# Substitutions in a minibinder against a Marispirochaeta response regulatory domain

The target is a response regulatory domain-containing protein from Marispirochaeta.

Target sequence: MNSEGQKVILVCDDEDLMRQVAGSILERAGYAVLHAAGGEEAVLTYQRKSPEVDLVLMDLSMPEESGLDVFRRLKACDAKVRVLFSSGFQNDERLETALREGALGFLQKPYTMDKMLRMVRKYV

Starting binder sequence: QSVAEKFFKLFKKIKDPELKRQFKRALSYFFYPPPGELKTEEEFRKYLKKAEEKDPELLEELVKRLQ

The two are predicted to dock like this:
């Protein structure tokens, strides 16, 4: 939660257009949004802003560093980090591993705006 | 003019092949099946009409980025 009382969502996805669309939808719903295009930026942003960040929306399948690896790095910084994954694969081993390691849940691609907002509201 | 027709018209004006690919990938996040395998303009128009039916507000967000 930021100084204005808004819940803060960090969106991590290497697909710039998708990250911007998700961010716009979340902002219209009343959330503050932070952006990260990959794992390094996500970790640095989280470290700088972590008291404010209420939820991380993390893409699982990023080419440079998987969302699972990024999740593990975020947990090393803050064991209480709250992560919701987005995934294109229904039976992804990395998703199962992330859930066992404490991730809150997942958004199965493809998903609607309403489903994204419902899942975010559930965990934020 | 429908959101699907607006998307189609704006998408056709894109000259940069990489930007076209980015918009097709964005569609695949939200709408199944992925558009990358569509062979004809008619198939793509039908795809966009189905996408509008499923989530018109999300398709509108993509249209805003085309403008």
């Amino acid at each position: 939660m930021n100084s204005e009382g808004q819940k803060v969502i960090l969106v991590c996805d290497d697909e710039d257009l998708m990250r911007q669309v998700a961010g716009s939808i979340l902002e219209r719903a009343g959330y503050a949004v932070l952006h990260a295009a990959g794992g390094e930026e996500a970790v640095l942003t989280y470290q700088r802003k972590s008291p404010e960040v209420d939820l991380v929306l993390m893409d699982l399948s990023m080419p440079e560093e998987s969302g699972l690896d990024v999740f593990r790095r975020l947990k090393a910084c803050d064991a209480k980090v709250r992560v919701l994954f987005s995934s294109g694969f229904q039976n992804d081993e990395r998703l199962e591993t992330a859930l066992r390691e404490g991730a809150l849940g997942f958004l199965q691609k493809p998903y609607t705006m309403d489903k994204m907002l419902r899942m975010v509201r559930k965990y934020v | 003019q429908s959101v699907a027709e607006k998307f189609f018209k704006l998408f056709k004006k894109i000259k940069d092949p990489e930007l076209k690919r980015q918009f097709k990938r964005a569609l695949s996040y939200f709408f199944y099946p992925p558009p990358g395998e569509l062979k004809t303009e008619e198939e793509f128009r039908k795809y966009l009409k189905k996408a509008e039916e499923k989530d018109p507000e999300l398709l509108e967000e993509l249209v805003k980025r085309l403008q």

All structures and binding changes described here are computed predictions, not experimental observations.

## Phe23 to Lys

Replacing binder Phe23 with Lys probably loosens binding relative to the starting sequence, which is the initial working design. The phenyl ring in helix 2 rests against target Leu17, whereas lysine only grazes it, suggesting a loss of hydrophobic cover. Binder Lys54 and Asp55 also lose their contacts with target Thr112 and Met113, respectively.

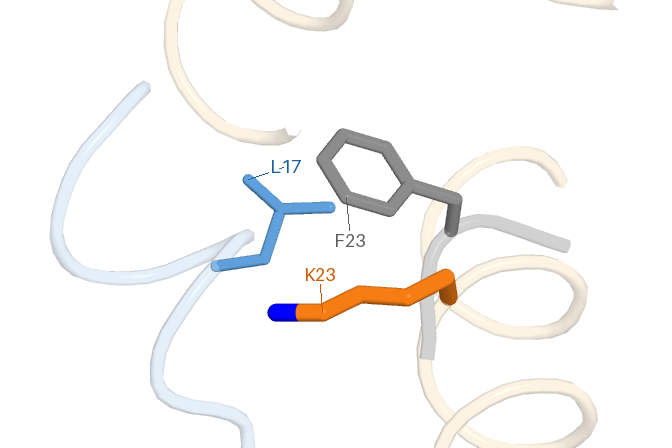
Phe23 to Lys beside target Leu17, with the old side chain gray, the new one orange and target residues blue. These views use one predicted model apiece and draw its polar contacts as dashes; the text goes by what most predictions agree on, which may be fewer bonds.

## Tyr32 to Arg

In the Tyr32 to Arg variant, predicted recognition of the target is about equal to that of the working design. Arginine keeps this loop position's contact with target Pro110 and adds a hydrogen bond to the backbone of target Lys109, without evident benefit. Tyr32 stays.

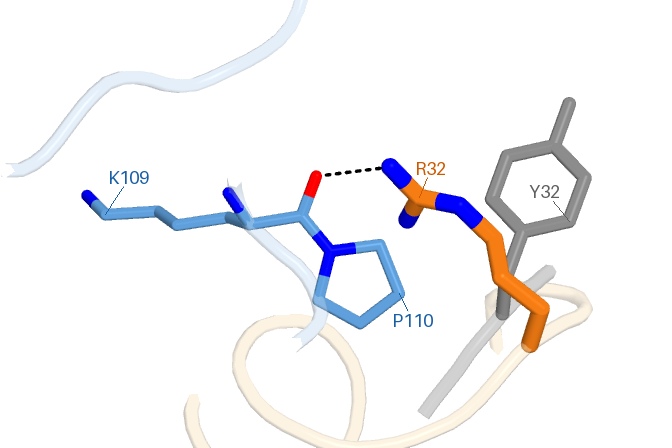
Tyr32 to Arg with target Lys109 and Pro110.

## Tyr29 to Lys

Modelled binding deteriorates after Tyr29 is changed to Lys. The tyrosine, in helix 2, hydrogen-bonds to target Asp13 and Lys109, lies against Met18 and shares a backbone hydrogen bond with Tyr111. Lysine gives up these hydrogen bonds, and although it pairs with target Glu15, the nearby positive charge of Lys109 may offset that gain.

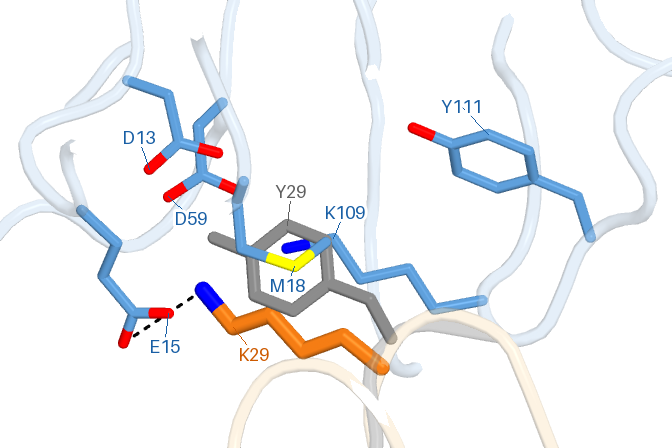
Tyr29 to Lys with target Asp13, Glu15, Met18, Lys109 and Tyr111.

## Tyr29 to Phe

The Tyr29 to Phe variant is predicted to far outperform the working design, and replaces it. The binder shifts, and the ring leaves target Asp13 and Lys109 for a hydrophobic pocket formed by Met18, Val21, Ala22, Ile25, Tyr111, Met113 and Met116. Its backbone hydrogen bond moves from target Tyr111 to Met113. Removing the hydroxyl plausibly allows burial without stranding a polar group.

In the new pose, binder Lys54 meets target Met113 and forms a salt bridge with Asp114, and binder Pro34 reaches target Pro110. Binder Phe30 loses contact with target Met18 and Tyr111.

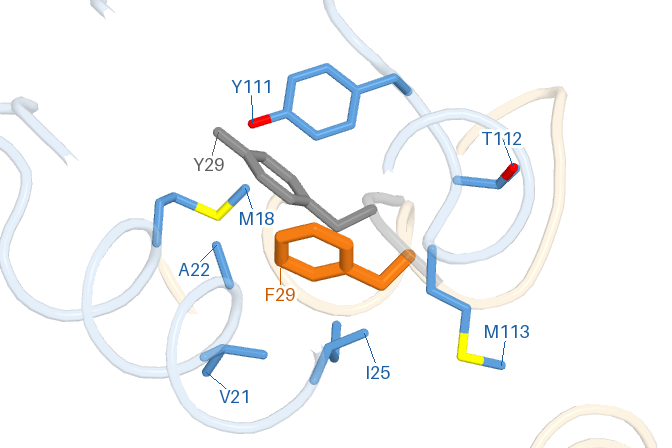
Tyr29 to Phe, with the old binder laid onto the new pose, among target residues including Met18, Val21, Ile25, Tyr111 and Met113.

## Ser28 to Gln

Once Gln replaces Ser28, the computed interaction persists essentially unaltered. Serine, in helix 2, only brushes target Pro110, Tyr111 and Thr112, while the longer glutamine lies against Met18 and Pro110. Neither this nor a new salt bridge from binder Arg21 to target Glu15 yields a clear gain, so Ser28 stays.

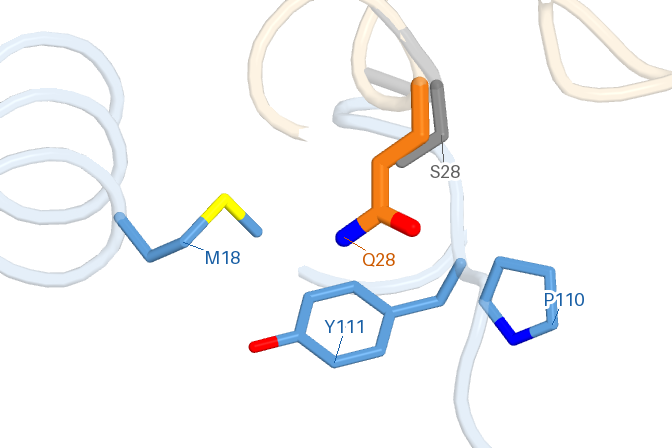
Ser28 to Gln with target Met18, Pro110 and Tyr111.

## Phe23 to Ile

With Ile in place of Phe23, binding is probably far looser than in the working design. Isoleucine is hydrophobic, yet makes only glancing contact with target Leu17. The reach and flat face of the ring may therefore matter, although this small contact change hardly explains so large a loss.

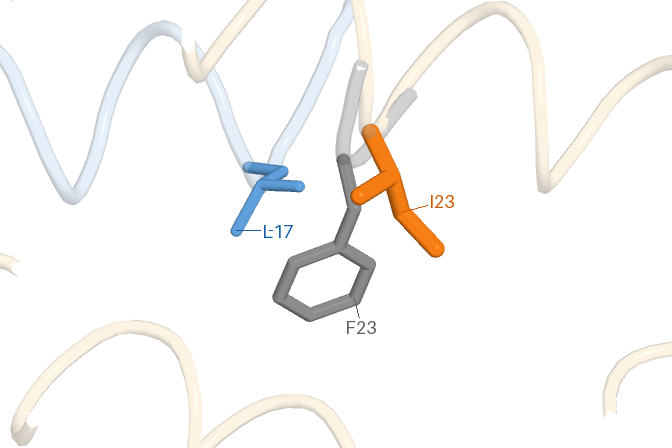
Phe23 to Ile beside target Leu17.

## Glu61 to Ala

The Glu61 to Ala variant is expected to recognize the target about as well as the working design, and is not adopted. Alanine removes a hydrogen bond from helix 4 to target Ser24 and makes no stable contact, while binder Phe30 settles against target Met113. The hydrogen bond appears dispensable, perhaps because water satisfies both partners equally well.

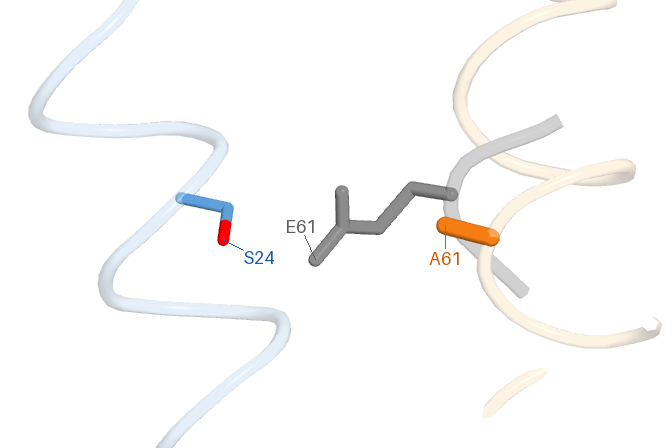
Glu61 to Ala beside target Ser24.

## Phe29 to Trp

Predicted binding deteriorates sharply after the Phe29 to Trp substitution. Tryptophan lies against target Met18 and Lys109, losing the rest of the pocket and the backbone hydrogen bond to Met113. The indole is presumably too bulky for the space that phenylalanine fills.

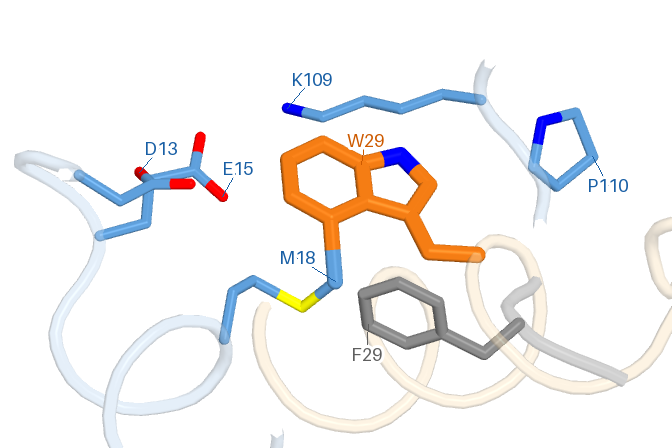
Phe29 to Trp, with the old binder laid onto the new pose, near target residues including Met18, Lys109 and Pro110.

## Phe30 to Val

The Phe30 to Val variant falls far short of the working design in modelled binding. Phe30 only skims target Thr112 and Met113, and valine has no stable target contact. Binder Phe29, Lys54 and Leu58 all lose their packing against Met113, which suggests that the ring supports the surrounding interface.

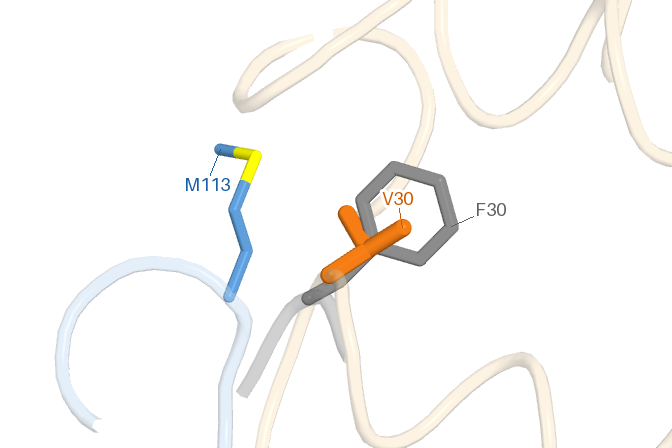
Phe30 to Val near target Met113.

## Ser28 to Asp

Once Asp replaces Ser28, the predicted interaction weakens greatly. Aspartate makes only slight contact with target Pro110, and neighboring Phe29 withdraws from target Val21, Ala22 and Ile25 toward Lys109. Since neutral glutamine is tolerated, a short, charged side chain may be the difficulty at this pocket edge.

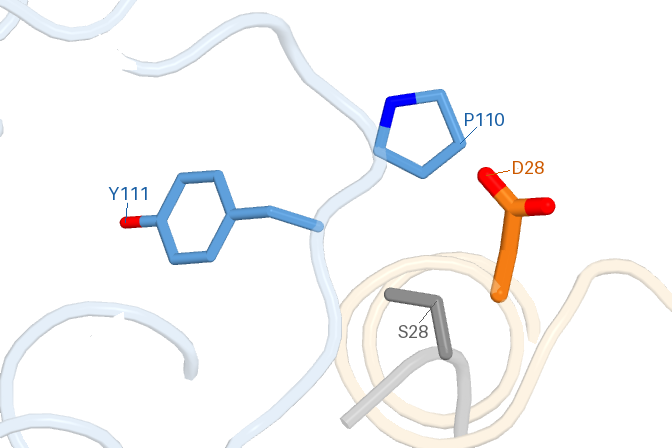
Ser28 to Asp with target Pro110 and Tyr111.

## Lys54 to Met

Changing Lys54 to Met probably makes binding much looser. This helix 3 position loses both its salt bridge to target Asp114 and its contact with Met113. The binder shifts, and Phe29 leaves target Val21, Ala22 and Ile25 for Lys109. Methionine has similar length but no charge, so the ion pair may help hold the pose.

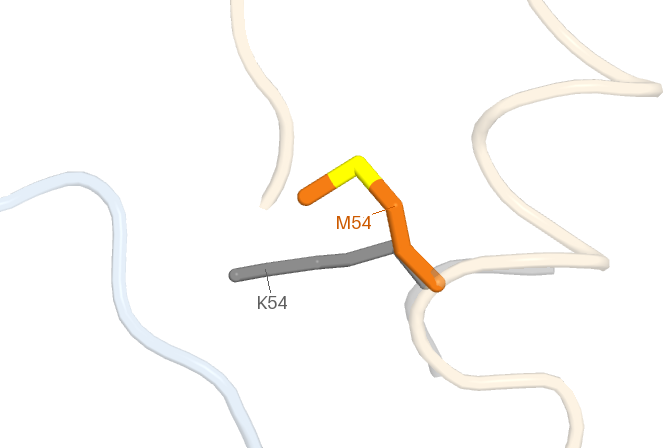
Lys54 to Met, with the old binder laid onto the new pose and no target residue close enough to be drawn.

## Tyr32 to Ala

In the Tyr32 to Ala variant, computed recognition is far poorer than in the working design. Tyrosine touches target Pro110 and Thr112 only lightly, and alanine still grazes Pro110. Nevertheless, the pose moves and binder Phe29 loses target Val21, Ala22 and Ile25. A large side chain may brace the loop, consistent with the earlier tolerance of arginine.

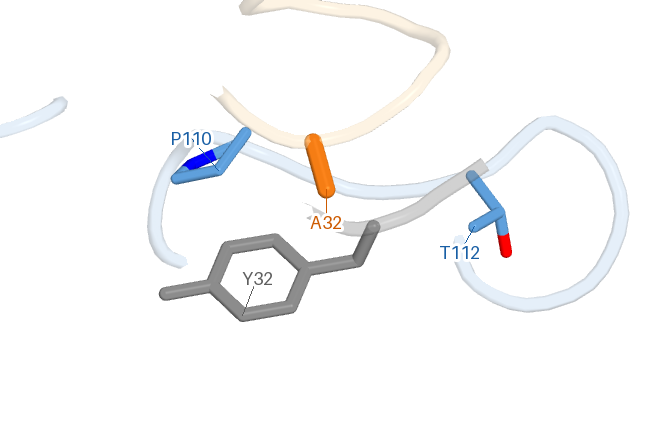
Tyr32 to Ala with target Pro110 and Thr112.

## Tyr32 to Gly

Modelled binding deteriorates steeply after Tyr32 becomes Gly. Glycine makes no stable target contact, and binder Pro34 parts from target Pro110. Binder Phe29 loses target Ala22 and its backbone hydrogen bond to Met113. Lost bulk, together with added flexibility, may unsettle the loop and the adjoining helix.

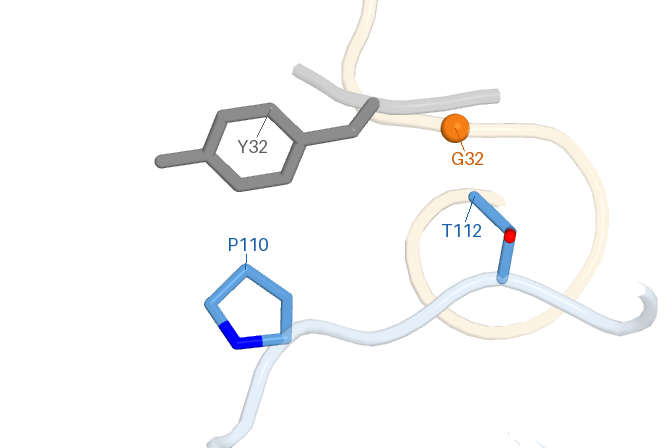
Tyr32 to Gly with target Pro110 and Thr112.

## Phe29 to Pro

The Phe29 to Pro variant is predicted to underperform the working design by a wide margin. Proline meets only target Pro110 and Tyr111, and binder Lys54 loses target Met113 and Asp114. Proline is too short to fill the pocket, has no backbone amide hydrogen to donate, and may distort helix 2.

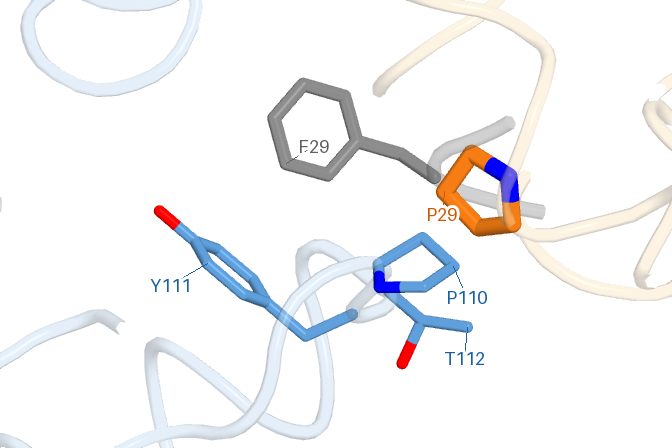
Phe29 to Pro, with the old binder laid onto the new pose, near target Pro110, Tyr111 and Thr112.

## Lys54 to Glu

Once Glu replaces Lys54, the computed interaction weakens severely. Glutamate holds neither target Met113 nor Asp114, and binder Phe29 again slips away from target Val21, Ala22 and Ile25. Repulsion from Asp114 is possible, but the large loss with neutral methionine suggests that removing the positive charge is enough.

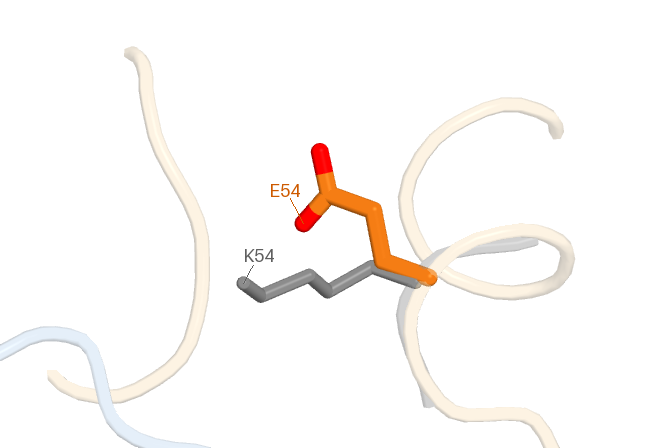
Lys54 to Glu, with the old binder laid onto the new pose and no target residue close enough to be drawn.

## Glu61 to Phe

With Phe in place of Glu61, binding is probably tighter, and this variant becomes the working design. The hydrogen bond to target Ser24 gives way to ring packing against Gln20, Val21 and Ser24, extending the covered surface along that target helix. Binder Phe30 also gains target Met113, but it does so with Ala61 too, so the new ring's own contacts are the likelier source of the improvement.

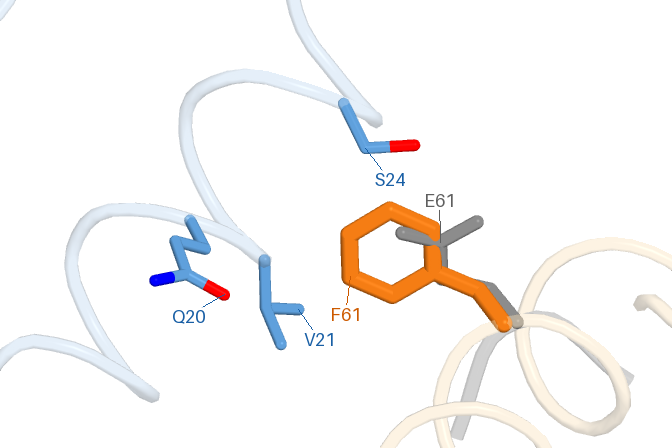
Glu61 to Phe with target Gln20, Val21 and Ser24.

## Arg45 to Glu

In the Arg45 to Glu variant, predicted recognition matches that of the working design. Neither side chain at this helix 3 position makes stable contact with the target, which probably explains why charge reversal matters so little. Arg45 stays.

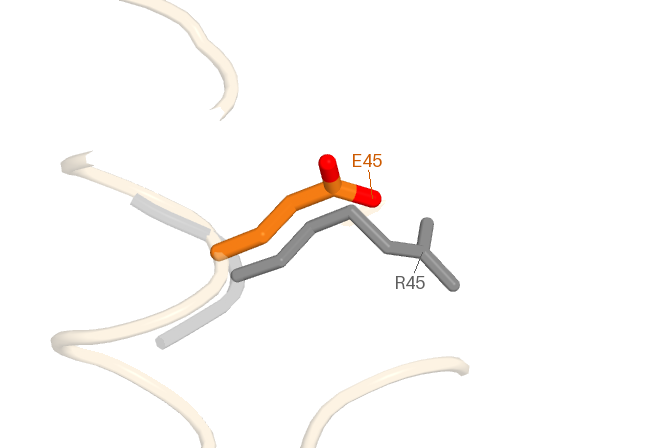
Arg45 to Glu, with no target residue close enough to be drawn.

## Phe23 to Val

Modelled binding deteriorates after Phe23 is replaced with Val. Valine still meets target Leu17, which binder Leu62 now also reaches, but binder Phe30 loses target Met113. Contact with Leu17 is apparently insufficient in itself, and the ring may also help organize the binder's own packing.

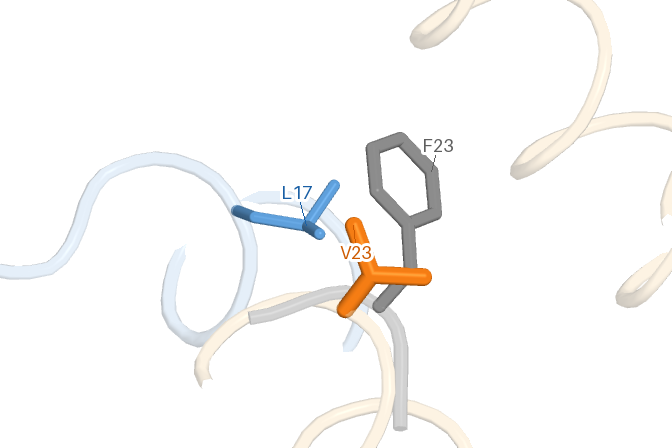
Phe23 to Val beside target Leu17.

## Leu62 to Ile

The predicted binding of the Leu62 to Ile variant parallels that of the working design. Leucine, in helix 4, lightly touches target Leu17 and Val21, while isoleucine sits more firmly against Val21. This modest hydrophobic rearrangement brings no clear advantage, and Leu62 stays.

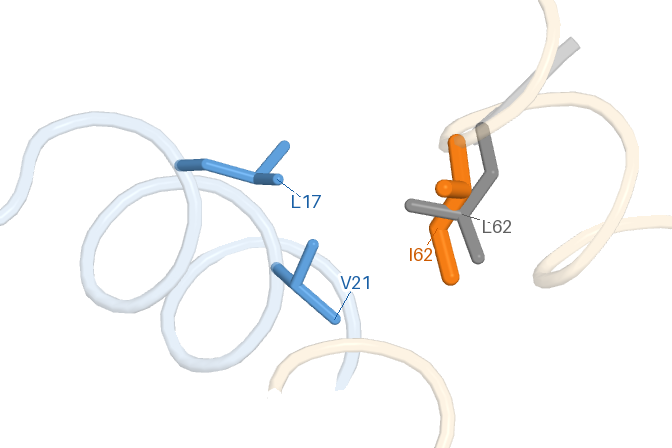
Leu62 to Ile with target Leu17 and Val21.

## The final design

The best design carries Tyr29 to Phe and Glu61 to Phe. Its interface is modelled with confidence, and it is predicted to bind far better than the starting sequence.

Final binder sequence: QSVAEKFFKLFKKIKDPELKRQFKRALSFFFYPPPGELKTEEEFRKYLKKAEEKDPELLEFLVKRLQ

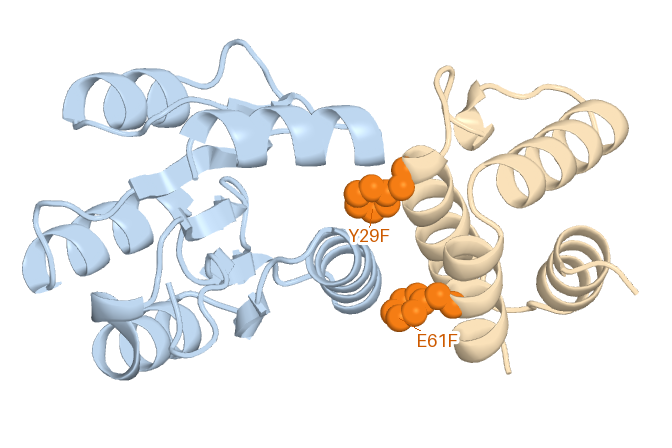
The final complex, with the target pale blue, the binder pale orange and the side chains that differ from the start as orange spheres.

## What the target asks of a binder

The predictions favor phenylalanine at binder position 29, seated in the hydrophobic pocket around target Met18, Val21, Ile25, Tyr111 and Met113. They also favor an aromatic ring at binder position 61 against target Gln20, Val21 and Ser24, phenylalanines at 23 and 30 beside target Leu17 and Met113, and a positive side chain at 54 facing target Asp114. Binder position 32 appears to need bulk, and position 28 a neutral residue.

Binder Leu58 adds hydrophobic contact with target Val21, Ile25 and Met113. Salt bridges join binder Arg25 to target Glu15, and binder Asp55 and Glu57 to target Arg28, although none of these positions is tested by substitution.

The predictions disfavor polar, oversized or helix-breaking residues at binder position 29, aliphatic or charged replacements at 23, valine at 30, aspartate at 28, small residues at 32 and loss of the positive charge at 54. Even a residue with little direct contact merits caution, since replacing it can dislodge Phe29 from its pocket.